# Nanobody variants against a Methanobrevibacter helix-turn-helix regulator

The target is a helix-turn-helix transcriptional regulator from Methanobrevibacter.

Target sequence, possibly a single domain: MALEEKLYGNQFERNIVGSAIKSISNKWTFYILKDLFLGKKRFTQFQENRPNLDNKSLSRCLKSMENNNLIEKKINNHETEYFLTSKGMKLNKILYELIIFALDTHDGDFYTNEEIMFIKETYIDILNL

Starting nanobody, numbered sequentially along the chain: EVQLVESGGGLVQPGRSLTLSCAASGFSIDNYVGGWYRQAPGKQRELVAAIARSPTLYADSVKGRFTISRDNAKNSIYLQMNSLRPEDTALYYCALVELAFSLSPDNEYAYWGQGTQVTVSS

In silico complex, binder last:
Amino acid sequence: MALEEKLYGNQFERNIVGSAIKSISNKWTFYILKDLFLGKKRFTQFQENRPNLDNKSLSRCLKSMENNNLIEKKINNHETEYFLTSKGMKLNKILYELIIFALDTHDGDFYTNEEIMFIKETYIDILNL
Amino acid sequence: EVQLVESGGGLVQPGRSLTLSCAASGFSIDNYVGGWYRQAPGKQRELVAAIARSPTLYADSVKGRFTISRDNAKNSIYLQMNSLRPEDTALYYCALVELAFSLSPDNEYAYWGQGTQVTVSS
Repeated sequence: MALEEKLYGNQFERNIVGSAIKSISNKWTFYILKDLFLGKKRFTQFQENRPNLDNKSLSRCLKSMENNNLIEKKINNHETEYFLTSKGMKLNKILYELIIFALDTHDGDFYTNEEIMFIKETYIDILNL
Repeated sequence: EVQLVESGGGLVQPGRSLTLSCAASGFSIDNYVGGWYRQAPGKQRELVAAIARSPTLYADSVKGRFTISRDNAKNSIYLQMNSLRPEDTALYYCALVELAFSLSPDNEYAYWGQGTQVTVSS
């Protein structure tokens, strides 16, 4: 099988890149990933300061992430807690590059170069890069 | 639930030193950016120093004189202020910030202490 077919496949068989894209395509996925890397683990913690993230949308996002083996849930003291899997942890580099893209392309510039560098170094630290 | 308590302010002469402390309770500071901000009478609140787990950031006016540090075991952040000047006179606030691309004190995701007064005067 040619490398192109393994990487991009045909429309039926296997599209490894397309599957990866789909696994992170919920609009809340990267927000929840950031929260998990910050150490949040409970449903209500993911909703903090997000009035537009209702229970149904969050449940749907978490279920999708679980189905894609990005997170797993555990019961601790009768509360459901969510944790990154080893697969989910590998999204740290993609999340970092998304943050870099956002910092490099935002419209206004209310950050100094020193502030931008501090933010970049902070995310390197949080994301274990 | 979350409380930040600053201490260590006071009246000191120019050239002297103070150490500010900020003790957090109700959660771990481990994954937050800690910061010291100050507000002098008639001025806007400004960032003095910030610290993540390792990276630090200082306002130009305090570089070389002030040092921010953290102690996760004590759930606290500190500001060592050396070579104090009258211009450092201000109410100093501790803040903990979820990083959301903003270090602004107007970020709704920031937790704030009540402030401790530092007065540098002859």

All structures, and all gains or losses in binding, are computed rather than measured.

## CDR3 and the CDR1 contact with target Phe118

Round 1 introduces F101N/S102G/Y109D into CDR3, and the variant is expected to be a weaker binder than its parent, the starting design. Binder Phe101 rests against target Ile99, whereas Asn101 and Gly102 make backbone hydrogen bonds to target Tyr111. Asp109 keeps little of the tyrosine's contact with target Asn49, and the pose shifts. The new polar contacts may not repay the lost aromatic packing.

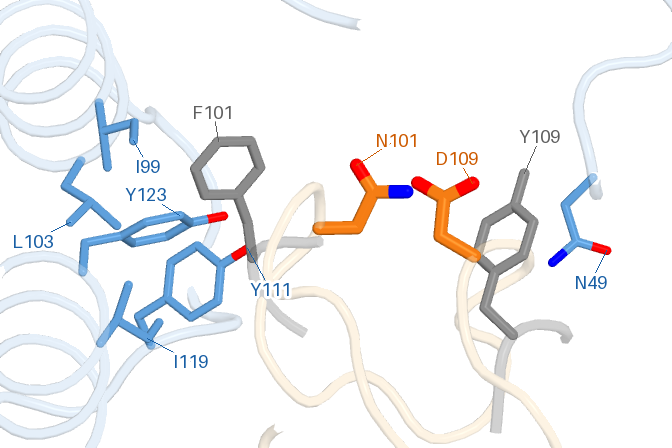
F101N and Y109D are shown near target Asn49, Ile99 and Tyr111, with old side chains gray, new ones orange and target residues blue. Here and below, any dashes link polar atoms that lie close in one sampled model; the text counts only contacts that most of the models share.

Round 2 tests V33T in CDR1, which leaves predicted binding about the same. Threonine is close to valine in shape and also lies against target Phe118. Elsewhere, binder Leu99 loses its backbone hydrogen bond to target Tyr123, and binder Phe101 leaves target Ile99. The parent is retained.

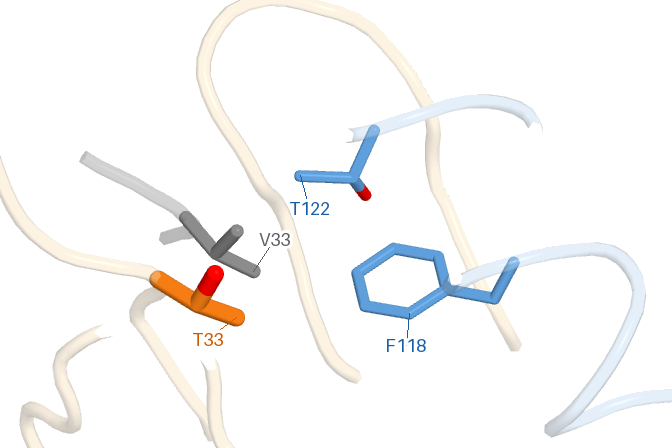
V33T is shown beside target Phe118 and Thr122.

In round 3, E98D/L99F/A100G/Y109L is favored by the calculation and becomes the parent. The pose shifts, and the salt bridge from binder position 98 moves from target Lys40 to Lys34. Phe99 keeps the leucine's contacts with target Thr122 and Tyr123, reaches target Leu38 and Ile126, and adds a backbone hydrogen bond to target Lys34. The backbones of Gly100 and Leu109 bond to target Tyr123 and Asn49, respectively. Broader nonpolar contact and a closer backbone fit plausibly help, although no mutation is isolated.

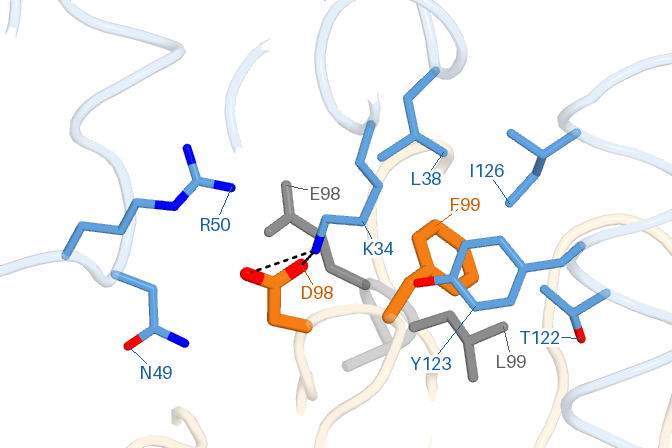
L99F and E98D are shown with target Lys34, Leu38, Thr122, Tyr123 and Ile126.

Round 4 makes V33H, and a weaker binder is expected. His33 retains the valine's contact with target Phe118 and extends to target Thr122, but binder Phe99 loses its packing against target Tyr123. The larger, polar ring may disturb the fit of neighboring CDR3.

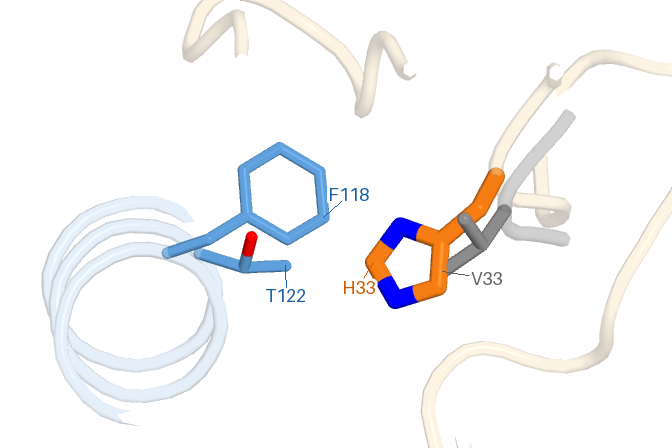
V33H is shown beside target Phe118 and Thr122.

## The loops facing target Lys34, Leu38 and Tyr123

Round 5 combines Y32F/P55L/G100L, which the calculation disfavors. Without its hydroxyl, binder residue 32 loses a hydrogen bond to target Glu48, while Leu55 touches the same residues as the proline. Leu100 keeps the backbone bond to target Tyr123 and adds packing against target Tyr31, Lys34 and Tyr123. The lost hydrogen bond, or altered loop geometry after replacing proline and glycine, may outweigh that extra contact.

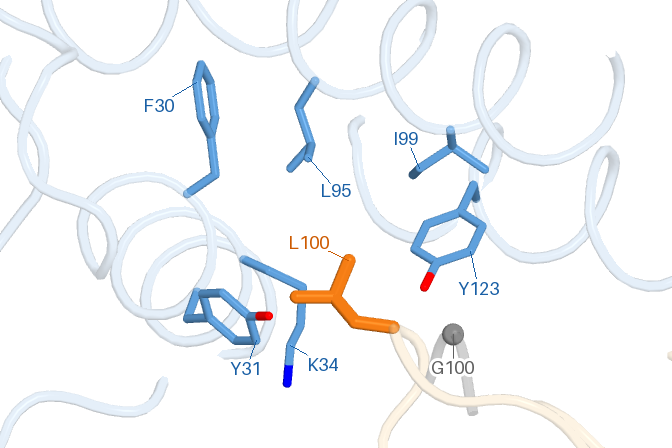
G100L is shown among target Tyr31, Lys34 and Tyr123.

The round 6 variant, D98E/F99L/F101N, is expected to be a stronger binder and is carried forward. The longer Glu98 forms salt bridges with target Lys34 and Lys40, where aspartate reaches only Lys34, although it also approaches the like-charged target Asp35. Leu99 gives up target Tyr123 but still meets target Leu38, Thr122 and Ile126. Asn101 hydrogen-bonds to target Lys34, replacing a phenylalanine that only grazes target Asn49. Better pairing with the lysines is a plausible source of the gain.

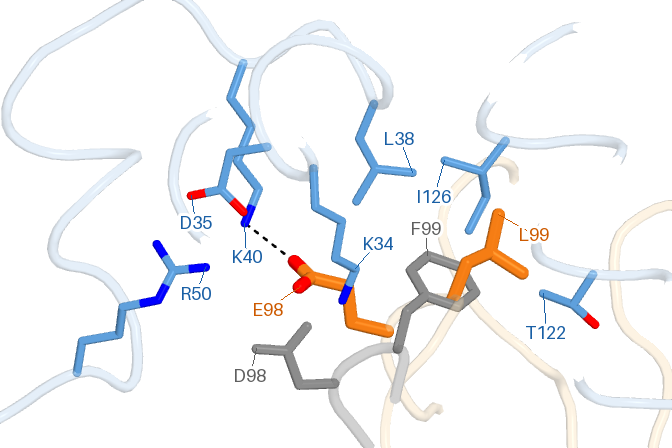
F99L and D98E are shown with target Lys34, Asp35, Leu38, Lys40 and Ile126.

Round 7 brings I51L/R53K/G100Y/L109N, and the calculation strongly disfavors it. In the parent, binder Arg53 forms a salt bridge with target Asp125, Gly100 bonds to target Tyr123, and Leu109 touches target Asn49. The variant cannot be placed reliably, so its contacts are unknown. Tyrosine may be too bulky for the glycine site, but the other mutations could contribute.

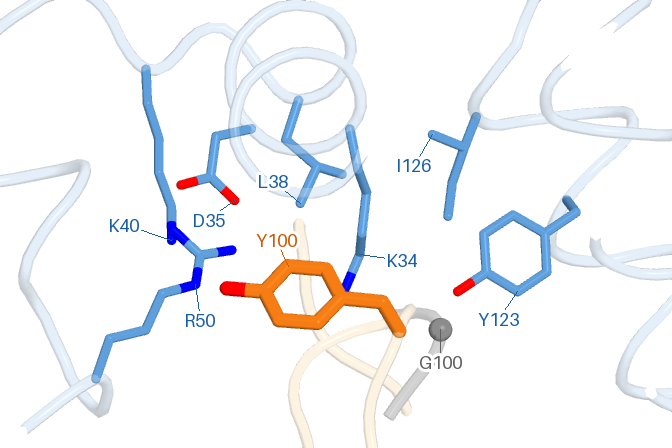
G100Y is laid onto the parent's pose near target Lys34, Asp35, Leu38 and Tyr123.

With A50M/T56F/L99Y, round 8 is expected to give a far weaker binder. Binder Ala50 and Thr56 only brush target Phe118 in the parent, while Leu99 sits among target Leu38, Thr122 and Ile126. No dependable binding geometry emerges for the variant. Each mutation adds bulk, so crowding is possible, as is a cost for burying the tyrosine hydroxyl.

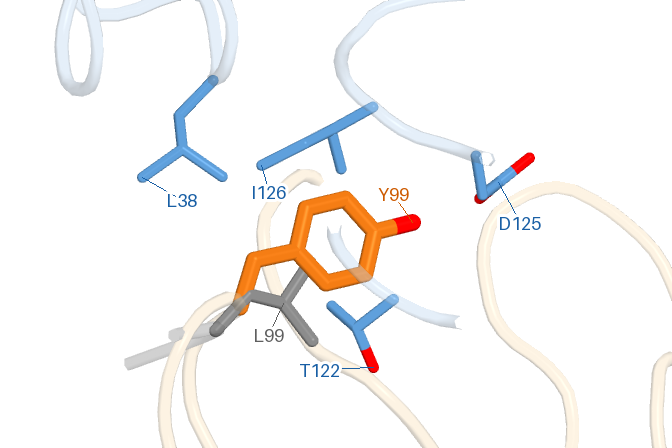
L99Y is shown with target Leu38, Thr122, Asp125 and Ile126.

Round 9 tests V97Q/L99F/N101T/L109N, which is computed to be about level with the parent and is not kept. Phe99 regains target Tyr123, but binder positions 98, 99 and 101 all lose their bonds to target Lys34. Asn109 drops the contact with target Asn49, and position 97 has no stable partner before or after. Gains and losses appear to cancel.

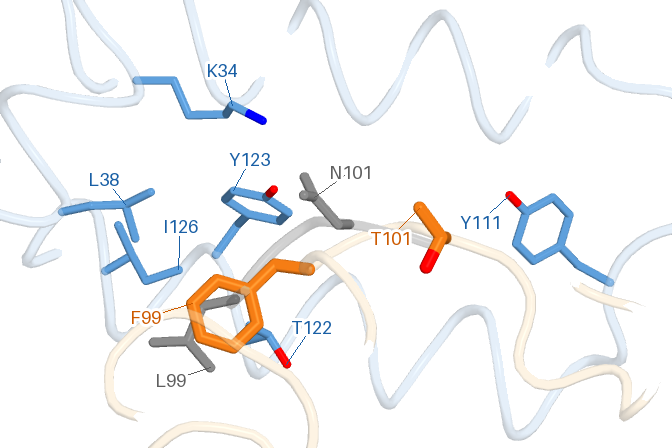
L99F and N101T are shown with target Lys34, Leu38, Tyr111 and Tyr123.

## The surface around target Phe118 and the adjoining CDR3 contacts

In round 10, T56L makes no appreciable difference to predicted binding, and the parent stays. Both side chains merely skim target Phe118, so a more hydrophobic residue here probably has little to bury.

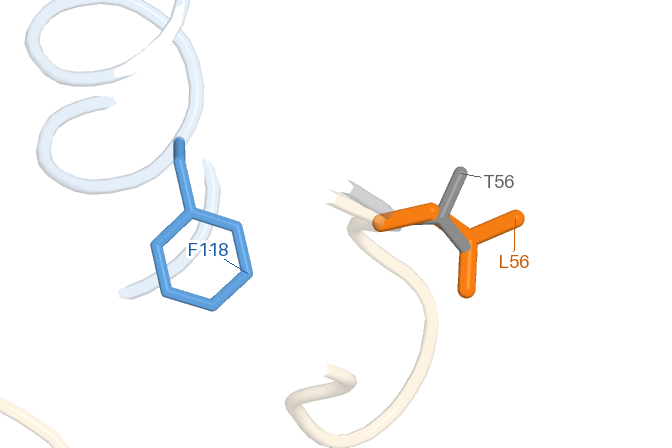
T56L is shown near target Phe118.

Round 11 introduces V33Y/P55T/L99A, a set strongly disfavored by the calculation. The parent's Val33 and Pro55 both lie against target Phe118, and the variant has no trustworthy pose. Alanine is probably too short to replace Leu99 against target Leu38 and Ile126, and tyrosine may crowd binder position 33, as suspected for histidine. These effects cannot be separated.

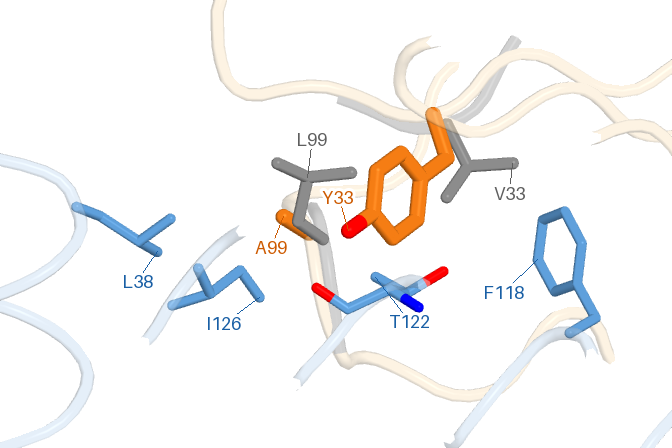
L99A and V33Y are laid onto the parent's pose with target Leu38, Phe118, Thr122 and Ile126.

For round 12, I51V/L57K/G100E/L103S, a much weaker binder is expected. The parent's Leu57 lies along target Glu114, Glu115 and Phe118, and its Leu103 also covers that phenylalanine. The variant's placement is too uncertain to assign contacts. Polar replacements for these leucines may uncover the ring, while Glu100 puts bulk and charge where the parent's backbone meets target Tyr123.

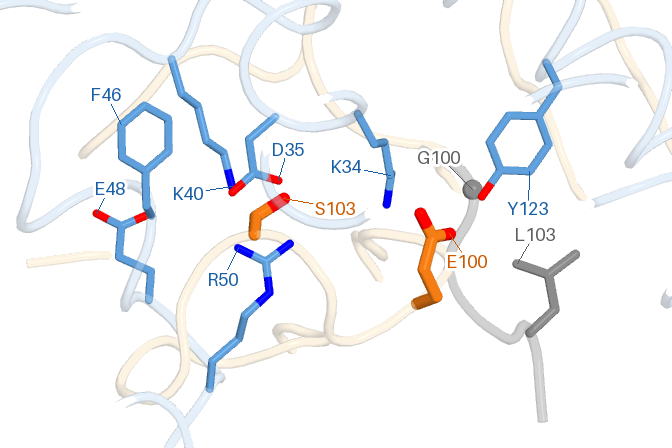
G100E and L103S are laid onto the parent's pose, with target Lys34, Asp35, Arg50 and Tyr123 drawn.

Round 13 applies V33T to the current parent; the calculation favors it, and it is carried forward. Thr33 contacts target Phe118 as valine does, and binder Ala50 now settles against the same ring. However, binder Arg53 loses its salt bridge to target Asp125, and Leu109 leaves target Asn49, so the contacts do not clearly explain the gain. The neutral result in round 2 suggests that the effect depends on the accompanying CDR3.

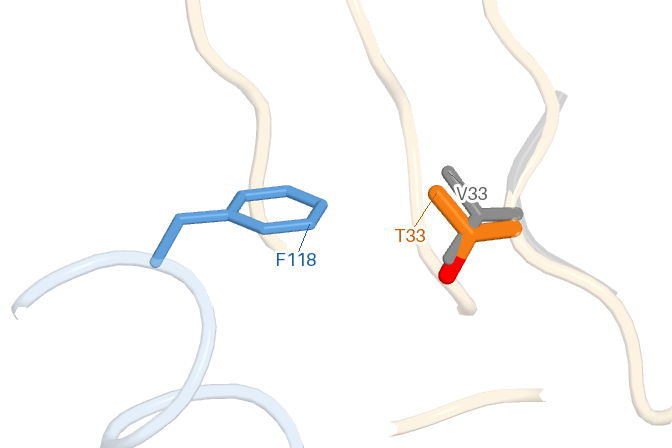
V33T is shown beside target Phe118.

## CDR3 and the edge near target Phe110

Round 14 makes S104R, with essentially unchanged predicted binding. Arg104 leans on target Phe110, which serine hardly reaches, and binder Arg53 and Leu109 recover the interactions lost in round 13. These additions bring no evident benefit, and the parent is retained.

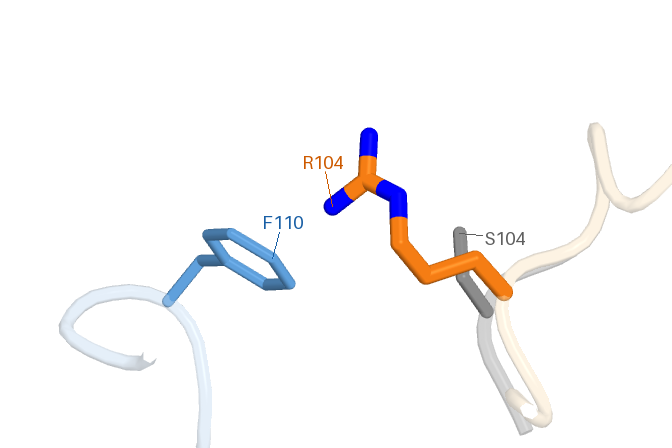
S104R is shown beside target Phe110.

In round 15, L99F/N101T/S104G/A110I is neither favored nor disfavored and is not kept. As in round 9, Phe99 gains target Tyr123 while binder positions 98, 99 and 101 release target Lys34, again suggesting an even trade. Gly104 only grazes target Glu115, and binder position 110 remains without a steady partner.

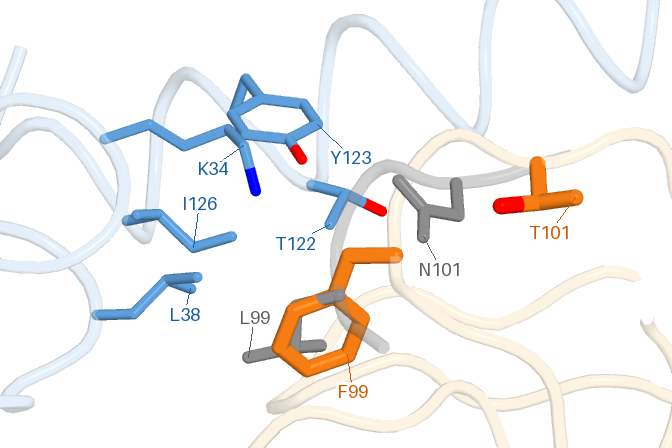
L99F and N101T are shown with target Lys34, Leu38, Tyr123 and Ile126.

## The interface as a whole

The best design is the round 13 variant, which differs from the start by V33T/A100G/F101N/Y109L. It is expected to be a far stronger binder than the start, and its interface is modelled with moderate confidence.

Final sequence: EVQLVESGGGLVQPGRSLTLSCAASGFSIDNYTGGWYRQAPGKQRELVAAIARSPTLYADSVKGRFTISRDNAKNSIYLQMNSLRPEDTALYYCALVELGNSLSPDNELAYWGQGTQVTVSS

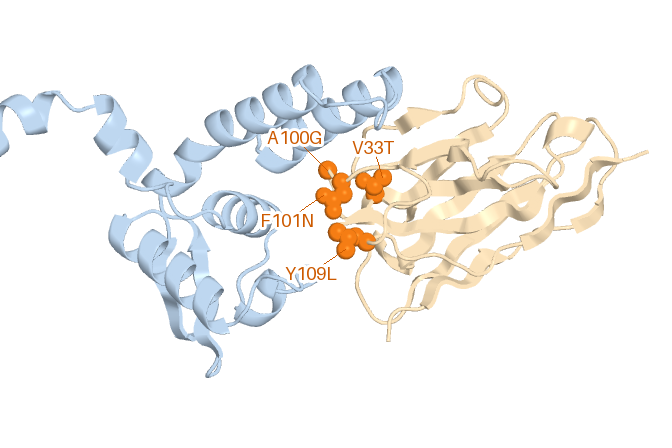
The final complex is shown with the target pale blue, the binder pale orange and side chains that differ from the start as orange spheres.

The predictions favor a binder that surrounds target Phe118 with compact or aliphatic side chains: Thr33, Ala50, Ala52, Pro55, Leu57 and Leu103. Binder position 99 suits leucine or phenylalanine against target Leu38, Thr122 and Ile126, and position 100 suits glycine, its backbone bonded to target Tyr123. On the polar side, binder Glu98 pairs with target Lys34 and Lys40, and Asn101 bonds to target Lys34, although variants with Phe99 and Thr101 fare similarly without that lysine.

The predictions argue against a ring at binder position 33. Bulky or charged residues at 100, alanine or tyrosine at 99, and polar replacements at 57 and 103 also look best avoided, though each appears only alongside other mutations. Larger side chains at the binder's peripheral positions 56 and 104 bring no predicted gain.